A binder for this site on the bacterial reactive intermediate/imine deaminase had to accommodate two kinds of chemistry at once. A tryptophan, a leucine and a proline offered nonpolar surface, but they lay among arginines, aspartates and glutamates, whose charges are costly to remove from water without a partner.

Target sequence: MLEPIATADAPGAVGPYSQAVRAGDFVYVSGQLPLDPASGELLTGALASQTRRALWNVEAVLQAAGGTLNDVVKTTVYMSDLAHFAEMNGAYRECFGEHKPARAAVEVARLPKDAGVEIDAVAYLPHGN

Starting minibinder, 74 residues: SAAFRAMSKEEKVAVLIALARRILASPRLPEDYRPLMEQMLRSLEEHQRKGPKGKGPPYNSYHRVLRRVYDSIQ

Predicted structure:
Amino acid sequence: MLEPIATADAPGAVGPYSQAVRAGDFVYVSGQLPLDPASGELLTGALASQTRRALWNVEAVLQAAGGTLNDVVKTTVYMSDLAHFAEMNGAYRECFGEHKPARAAVEVARLPKDAGVEIDAVAYLPHGN
Amino acid sequence: SAAFRAMSKEEKVAVLIALARRILASPRLPEDYRPLMEQMLRSLEEHQRKGPKGKGPPYNSYHRVLRRVYDSIQ
Repeated sequence: MLEPIATADAPGAVGPYSQAVRAGDFVYVSGQLPLDPASGELLTGALASQTRRALWNVEAVLQAAGGTLNDVVKTTVYMSDLAHFAEMNGAYRECFGEHKPARAAVEVARLPKDAGVEIDAVAYLPHGN
Repeated sequence: SAAFRAMSKEEKVAVLIALARRILASPRLPEDYRPLMEQMLRSLEEHQRKGPKGKGPPYNSYHRVLRRVYDSIQ
């Protein structure tokens, strides 16, 4: 059974998508931009700050499904400029700690709102419904 | 945690503002955290000014983030 996930603790969906969808034991989290979840304001400036904001938005969506970043099995990191990879990687490491999801990291021509980073995730939550 | 979740909306906002201000005042706060903390504080202060009638900030998400940053700079 497919179950949409929604929470006020992460940026609201502003189009024809859910913040996440649960399919069995897996939760598929939509790509998170570095937006403030209350105001929707894009965080600009240092890529490390943007990465933290995006990952903490992923975390907020997972919390609504009963999970945490420790339940993430796969991430895709979309960057507007891979010259900032080390900054992204440092903040990413801080957020995940010793947990190491499978990952792809790619450069894209442009992200929504001209963000520097967007991150989606898949989580494994075998205790959730 | 449980204590925070049991607070009223007004108490939650006050606790979050106080925590954000303490973080921003710390000389140990790394500069690349500052824009995020400032953005969160702005959102909290705007909510407090407008009162409880509007959609509240993401109290649990903000609390988790602010506690994490605060603990990391002790």

All structures and rankings here came from computation, and none reflects a measured affinity.

At the start, the binder's third helix lay against target R52, R53 and W56 and the loop from D36 to L43. Its fourth helix met target D9, D36, W56 and E59. Each trial mutated the best design so far, called the template, and was compared with it.

## Trial 1: Position 35

P35→T, in the third helix, ranked about level with the template and was not kept. The proline had only grazed target L43, T44 and S49. Threonine settled against L43, while binder R68 and V69 lost contact with target W56.

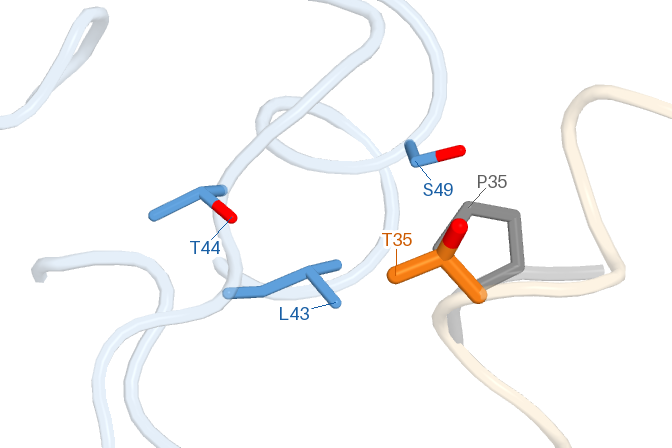
P35→T beside target L43, T44 and S49, with the old side chain gray, the new one orange and target residues blue. Throughout, dashed lines are the polar contacts of just the one model drawn; the text follows the consensus of the predictions, so the two can differ.

## Trial 2: Position 39

With Q39→N, also in the third helix, the design ranked far worse. Glutamine had rested on target D36 and L43 and hydrogen-bonded to the backbone of E41, whereas the variant could not be placed reliably. Asparagine carries the same amide on a chain one carbon shorter, so reach probably mattered.

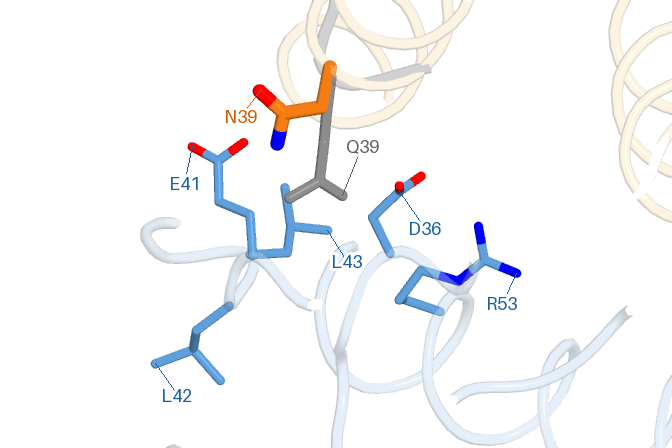
Q39→N, overlaid on the template's pose, near target D36, E41 and L43.

## Trial 3: Positions 33, 40 and 57

Y33→K/M40→I/P57→G ranked far worse and gave no dependable pose. Binder Y33 had lain against target R52 and hydrogen-bonded to it and E94, while M40 and the loop residue P57 were peripheral. Lysine may have been repelled by R52, but its effect was not isolated.

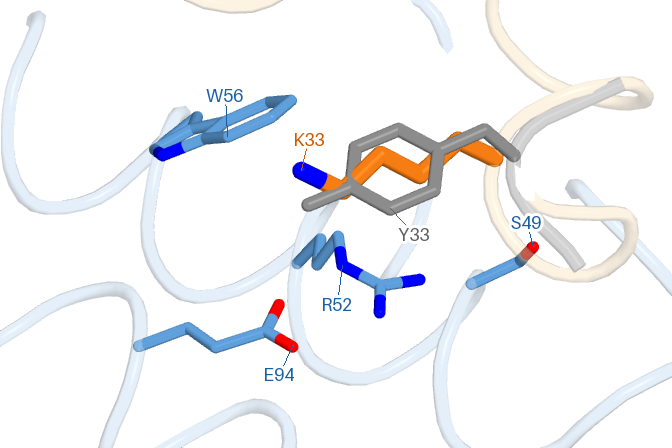
Y33→K, overlaid on the template's pose, near target R52, W56 and E94.

## Trial 4: Position 61

S61→Y, in the fourth helix, ranked far better and became the template. Serine had touched only target D9. Tyrosine also reached W56, E59, A60 and Q63, hydrogen-bonding to E59 and the backbone of W56, and binder M37 gained contact with W56. Broader coverage of the target helix plausibly helped in this setting.

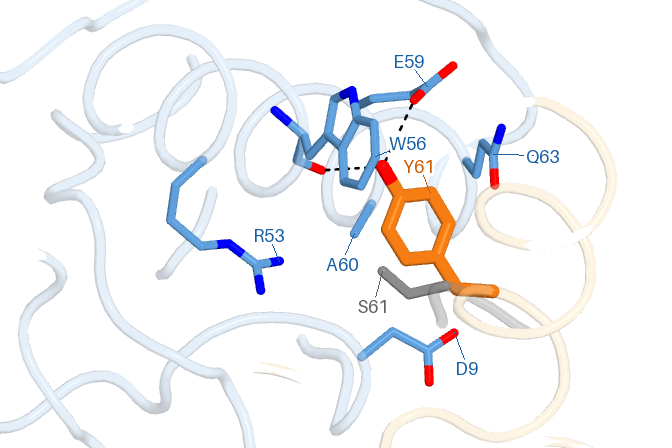
S61→Y among target D9, W56, E59, A60 and Q63.

## Trial 5: Positions 36, 56 and 57

L36→D/G56→P/P57→G ranked better, and all three mutations were carried forward. In the third helix, leucine had covered target L43, R52, R53 and W56. Aspartate kept the L43 contact and formed a salt bridge with R53, while binder Q39 gained hydrogen bonds to R53 and the backbone of target L42. The two loop residues stayed marginal. The charge pair was a likely contributor, though this trial alone could not establish that.

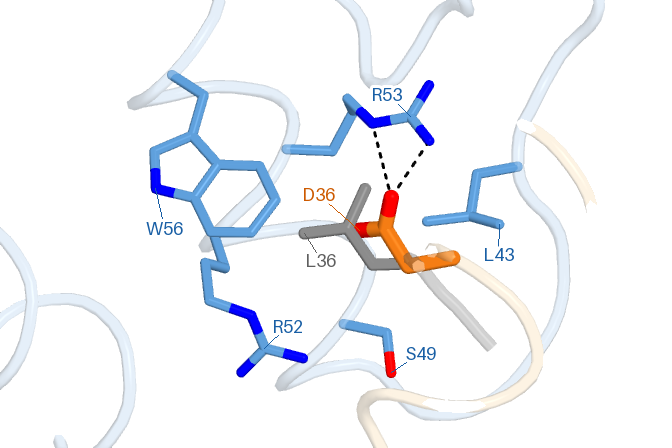
L36→D beside target L43, R52, R53 and W56.

## Trial 6: Position 39

The Q39→K variant ranked worse. Lysine stayed against target L43 and formed a salt bridge with E41, but gave up glutamine's hydrogen bonds to R53 and the backbones of E41 and L42. An added charge pair apparently could not replace an amide that both donates and accepts hydrogen bonds.

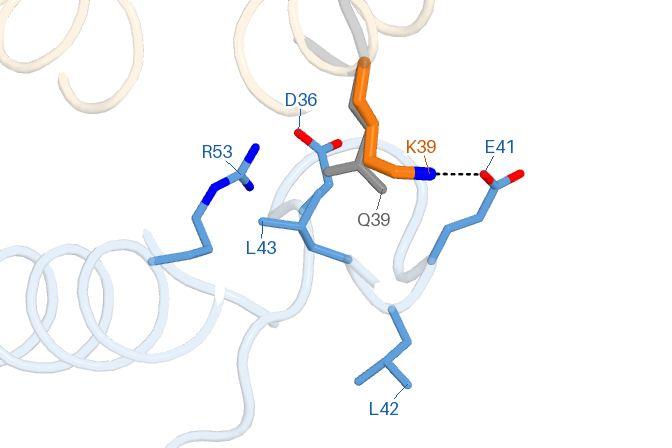
Q39→K near target E41, L42, L43 and R53.

## Trial 7: Positions 33, 61 and 62

Together, Y33→D/Y61→K/Y62→W ranked far worse, leaving the binder's placement uncertain. Y33 had contacted target R52 and W56, Y61 had spanned target D9 to A60, and Y62 had hydrogen-bonded to target D36. With three interface tyrosines replaced at once, none could be singled out.

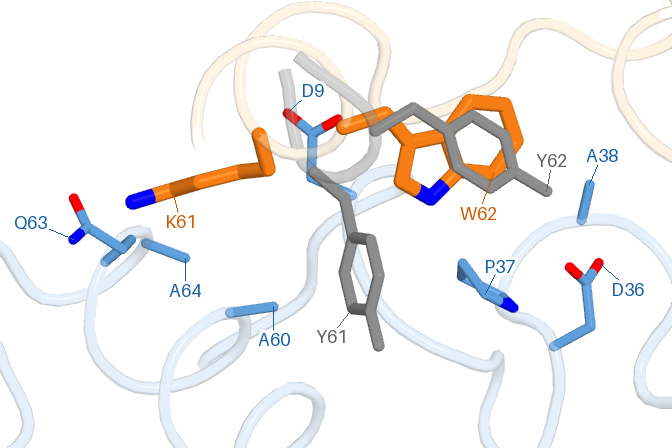
Y61→K/Y62→W, overlaid on the template's pose, near target D9, D36, P37 and A60.

## Trial 8: Positions 36, 58 and 62

D36→E/P58→F/Y62→M also ranked far worse, and no trustworthy pose emerged. The mutations lengthened the acid paired with target R53, removed a rigid loop residue lying on target D9, P37 and A38, and took away the tyrosine bonded to target D36. Any of these could have contributed.

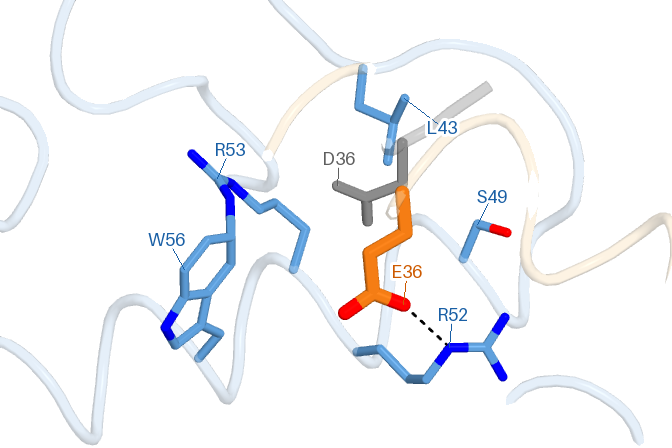
Binder D36→E near target L43, R52 and R53.

## Trial 9: Positions 39, 61 and 62

The design carrying Q39→N/Y61→H/Y62→Q ranked far worse. N39 only skimmed target L43, and Q62 lost the hydrogen bond to target D36. H61 still touched target D9, W56 and A60 but lacked tyrosine's hydrogen bonds. Q39→N had already been harmful alone, though its share here was unknown.

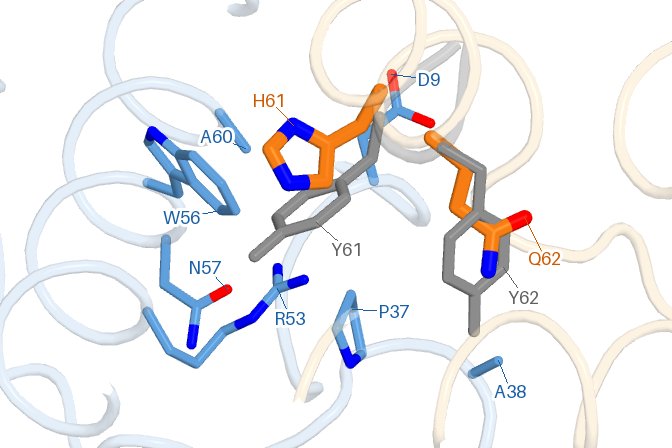
Y61→H/Y62→Q near target D9, A38, W56 and A60.

## Trial 10: Position 61

On its own, Y61→V ranked worse. In the template, tyrosine had touched target D9, P37, W56, N57 and A60, hydrogen-bonding to N57 and, through its backbone, to D9. Valine merely rested on D9, and binder N60 also lost its backbone bond to that residue. A β-branched side chain may have fitted poorly near the start of the helix.

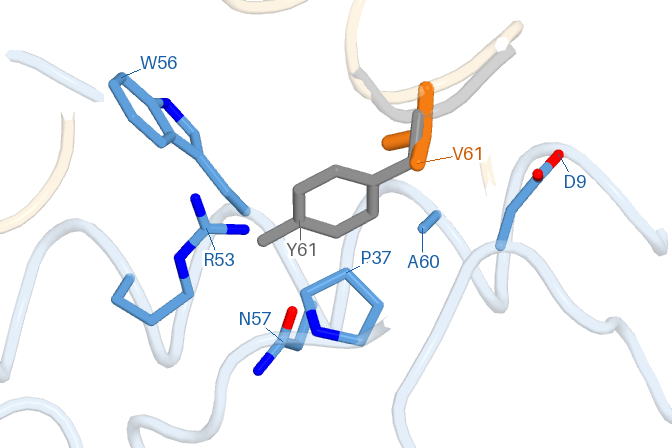
Y61→V near target D9, P37, W56 and N57.

## Trial 11: Position 36

Binder D36→M ranked worse. Methionine lay against target R52, R53 and W56 but could not form aspartate's salt bridge, and binder Q39 lost its hydrogen bond to R53. Nonpolar contact seemed a poor exchange for polar partners around this arginine.

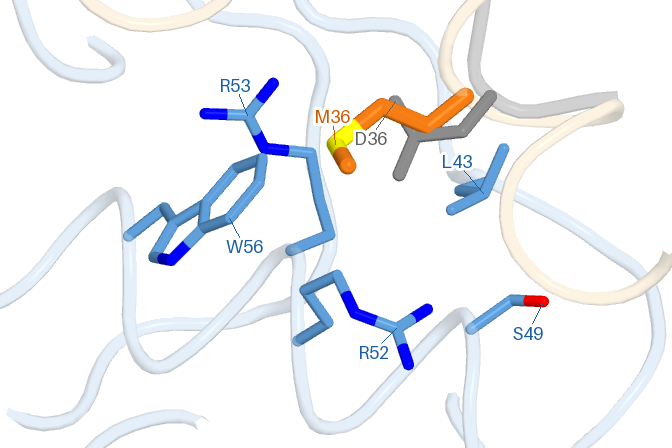
Binder D36→M beside target R52, R53 and W56.

## Trial 12: Position 36

Restoring the original residue with D36→L ranked worse. Leucine regained its broad contact with target L43, R52, R53 and W56, but the salt bridge disappeared, as did the bonds from binder Q39 to L42 and R53. Because the loop mutations stayed in place, this trial isolated a benefit of the aspartate.

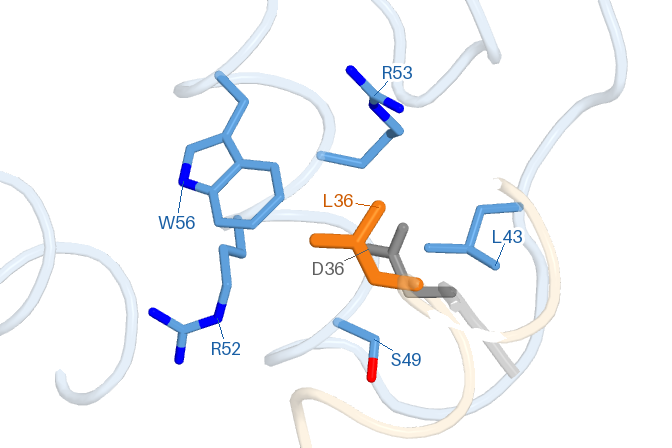
Binder D36→L beside target L43, R52, R53 and W56.

## Trial 13: Position 56

P56→V left the ranking essentially unchanged, so proline stayed. Valine made fuller contact with target A8, which proline had only brushed, but this loop contact appeared to count for little.

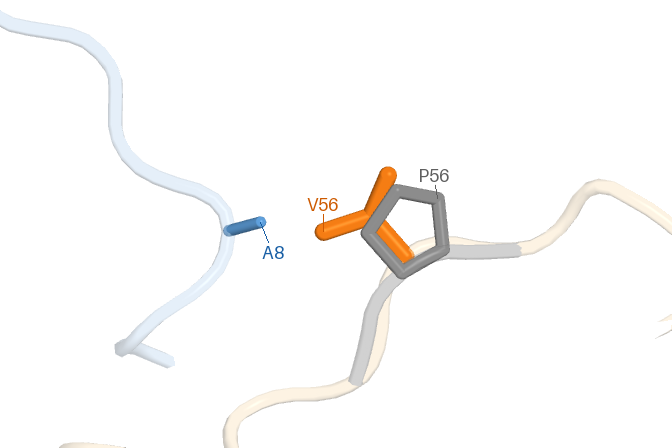
P56→V next to target A8.

## Trial 14: Position 61

Y61→F ranked on a par with the template and was not adopted. Phenylalanine kept the backbone hydrogen bond to target D9 and the contacts with D9, P37 and W56. The tyrosine hydroxyl, and its bond to target N57, therefore seemed dispensable.

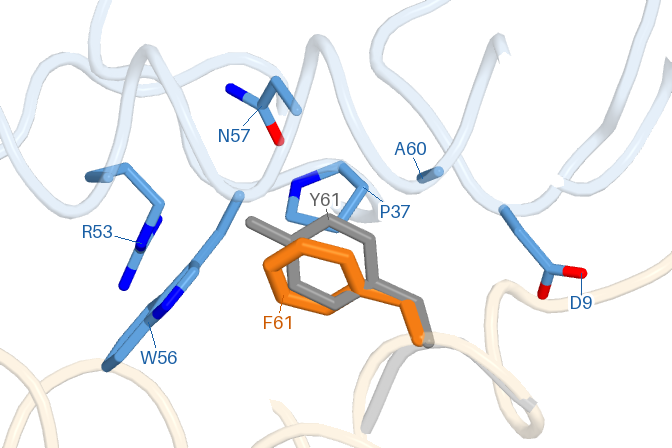
Y61→F near target D9, P37, W56 and N57.

## Trial 15: Position 68

After R68→F, in the fourth helix, the design ranked far worse. Arginine had formed a salt bridge with target E59, whereas phenylalanine scarcely reached W56 and E94. The likely cost was a charge pair lost without useful aromatic packing in return.

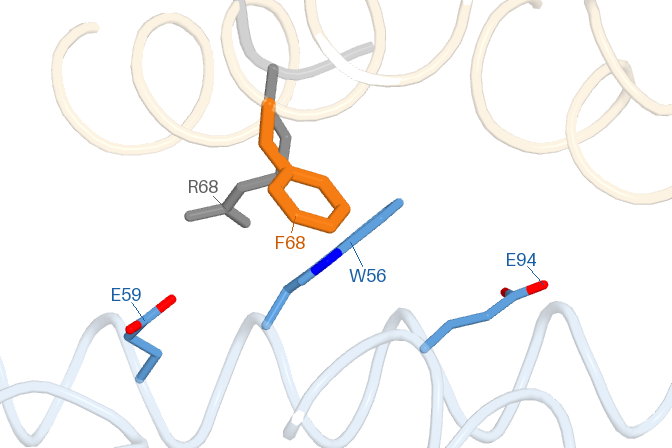
R68→F near target W56, E59 and E94.

## Trial 16: Position 61

Y61→S, a return to the starting residue, ranked better and became the template. Serine retained only the contact and backbone hydrogen bond with target D9, and binder Q39 lost its interactions with target E41, L42 and L43. These losses did not explain the gain. Since the opposite mutation had helped in trial 4, the preference here evidently depended on the mutations introduced in trial 5.

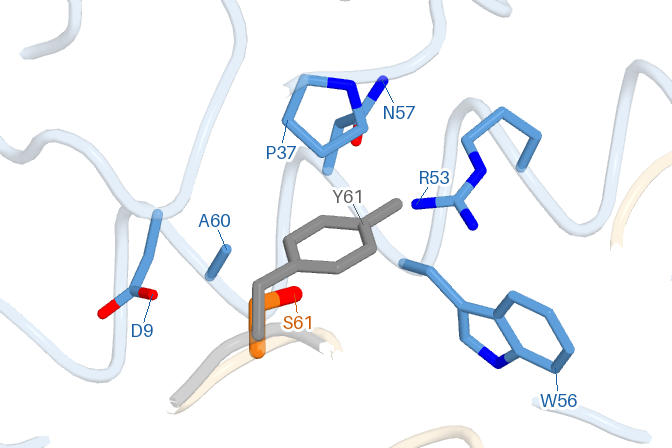
Y61→S near target D9, P37, W56 and N57.

## Trial 17: Positions 53, 61 and 65

The combination K53→T/S61→F/V65→L ranked far worse. Binder loop position 53 made no lasting contact in either form, and L65 touched target W56 as valine had. F61 added contacts along the target helix, but binder Y59 and N60 lost their backbone hydrogen bonds to target D9. The two larger side chains may have shifted the fourth helix, although no single cause was established.

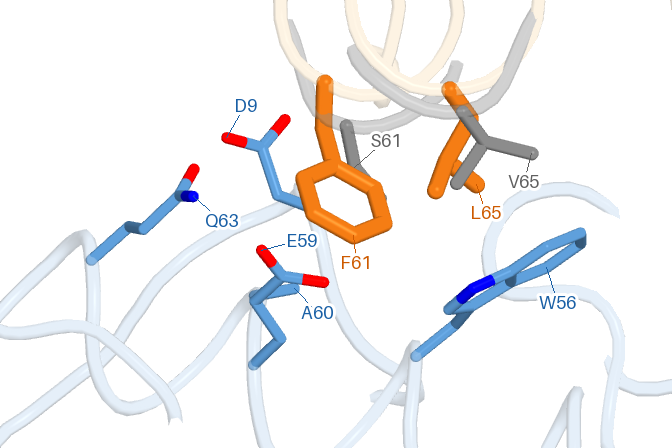
S61→F/V65→L near target D9, W56, E59 and Q63.

## Trial 18: Positions 32, 39 and 68

D32→K/Q39→K/R68→V ranked far worse, with no reliably modelled complex. Binder D32, in the third helix, had paired with target R52, so lysine there would bring like charges together. Valine could not preserve the salt bridge to target E59, and Q39→K had already ranked worse alone. Their separate contributions remained unresolved.

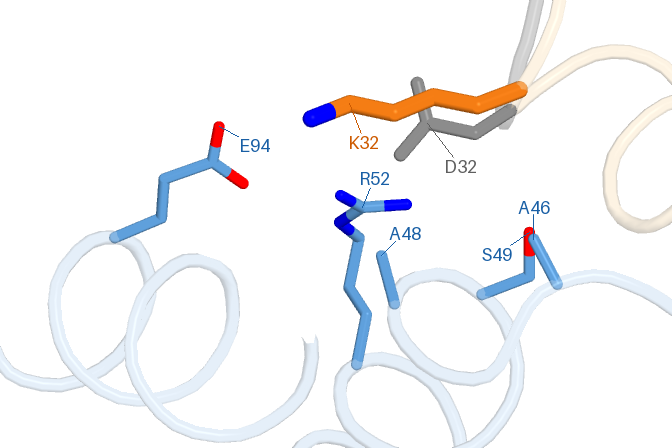
D32→K, overlaid on the template's pose, near target S49, R52 and E94.

## The resulting design

The best design came from trial 16 and ranked far better than the start, with a confidently predicted interface. Its net mutations were L36→D/G56→P/P57→G.

Final sequence: SAAFRAMSKEEKVAVLIALARRILASPRLPEDYRPDMEQMLRSLEEHQRKGPKGKPGPYNSYHRVLRRVYDSIQ

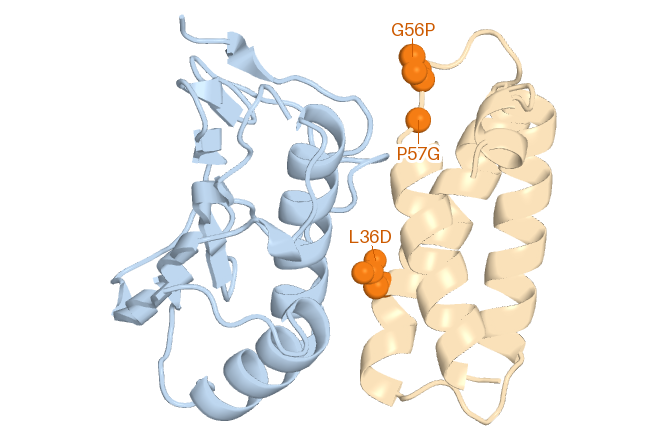
The final complex, with the target pale blue, the binder pale orange and side chains that differ from the start as orange spheres.

## What the target asked of a binder

The predictions favored complementary charges around a nonpolar center. The clearest cases were aspartate at binder position 36, facing target R53, and arginine at 68, facing target E59. Binder D32 and R64 added salt bridges to target R52 and E59, while binder Y33, M37, V65 and V69 covered target W56, though none of these was tested alone.

Along the target's loops, the predictions favored glutamine at binder position 39. In the final model, binder S43 and Y62 hydrogen-bonded to target D36, binder P58 lay on target P37, and the binder backbone from 59 to 61 held target D9. Position 61 depended on its surroundings, with tyrosine preferred at first and serine in the final setting.

The changes to avoid were leucine or methionine at 36, asparagine or lysine at 39, valine at 61 and phenylalanine at 68. Extra contact at peripheral positions 35 and 56 brought no predicted benefit.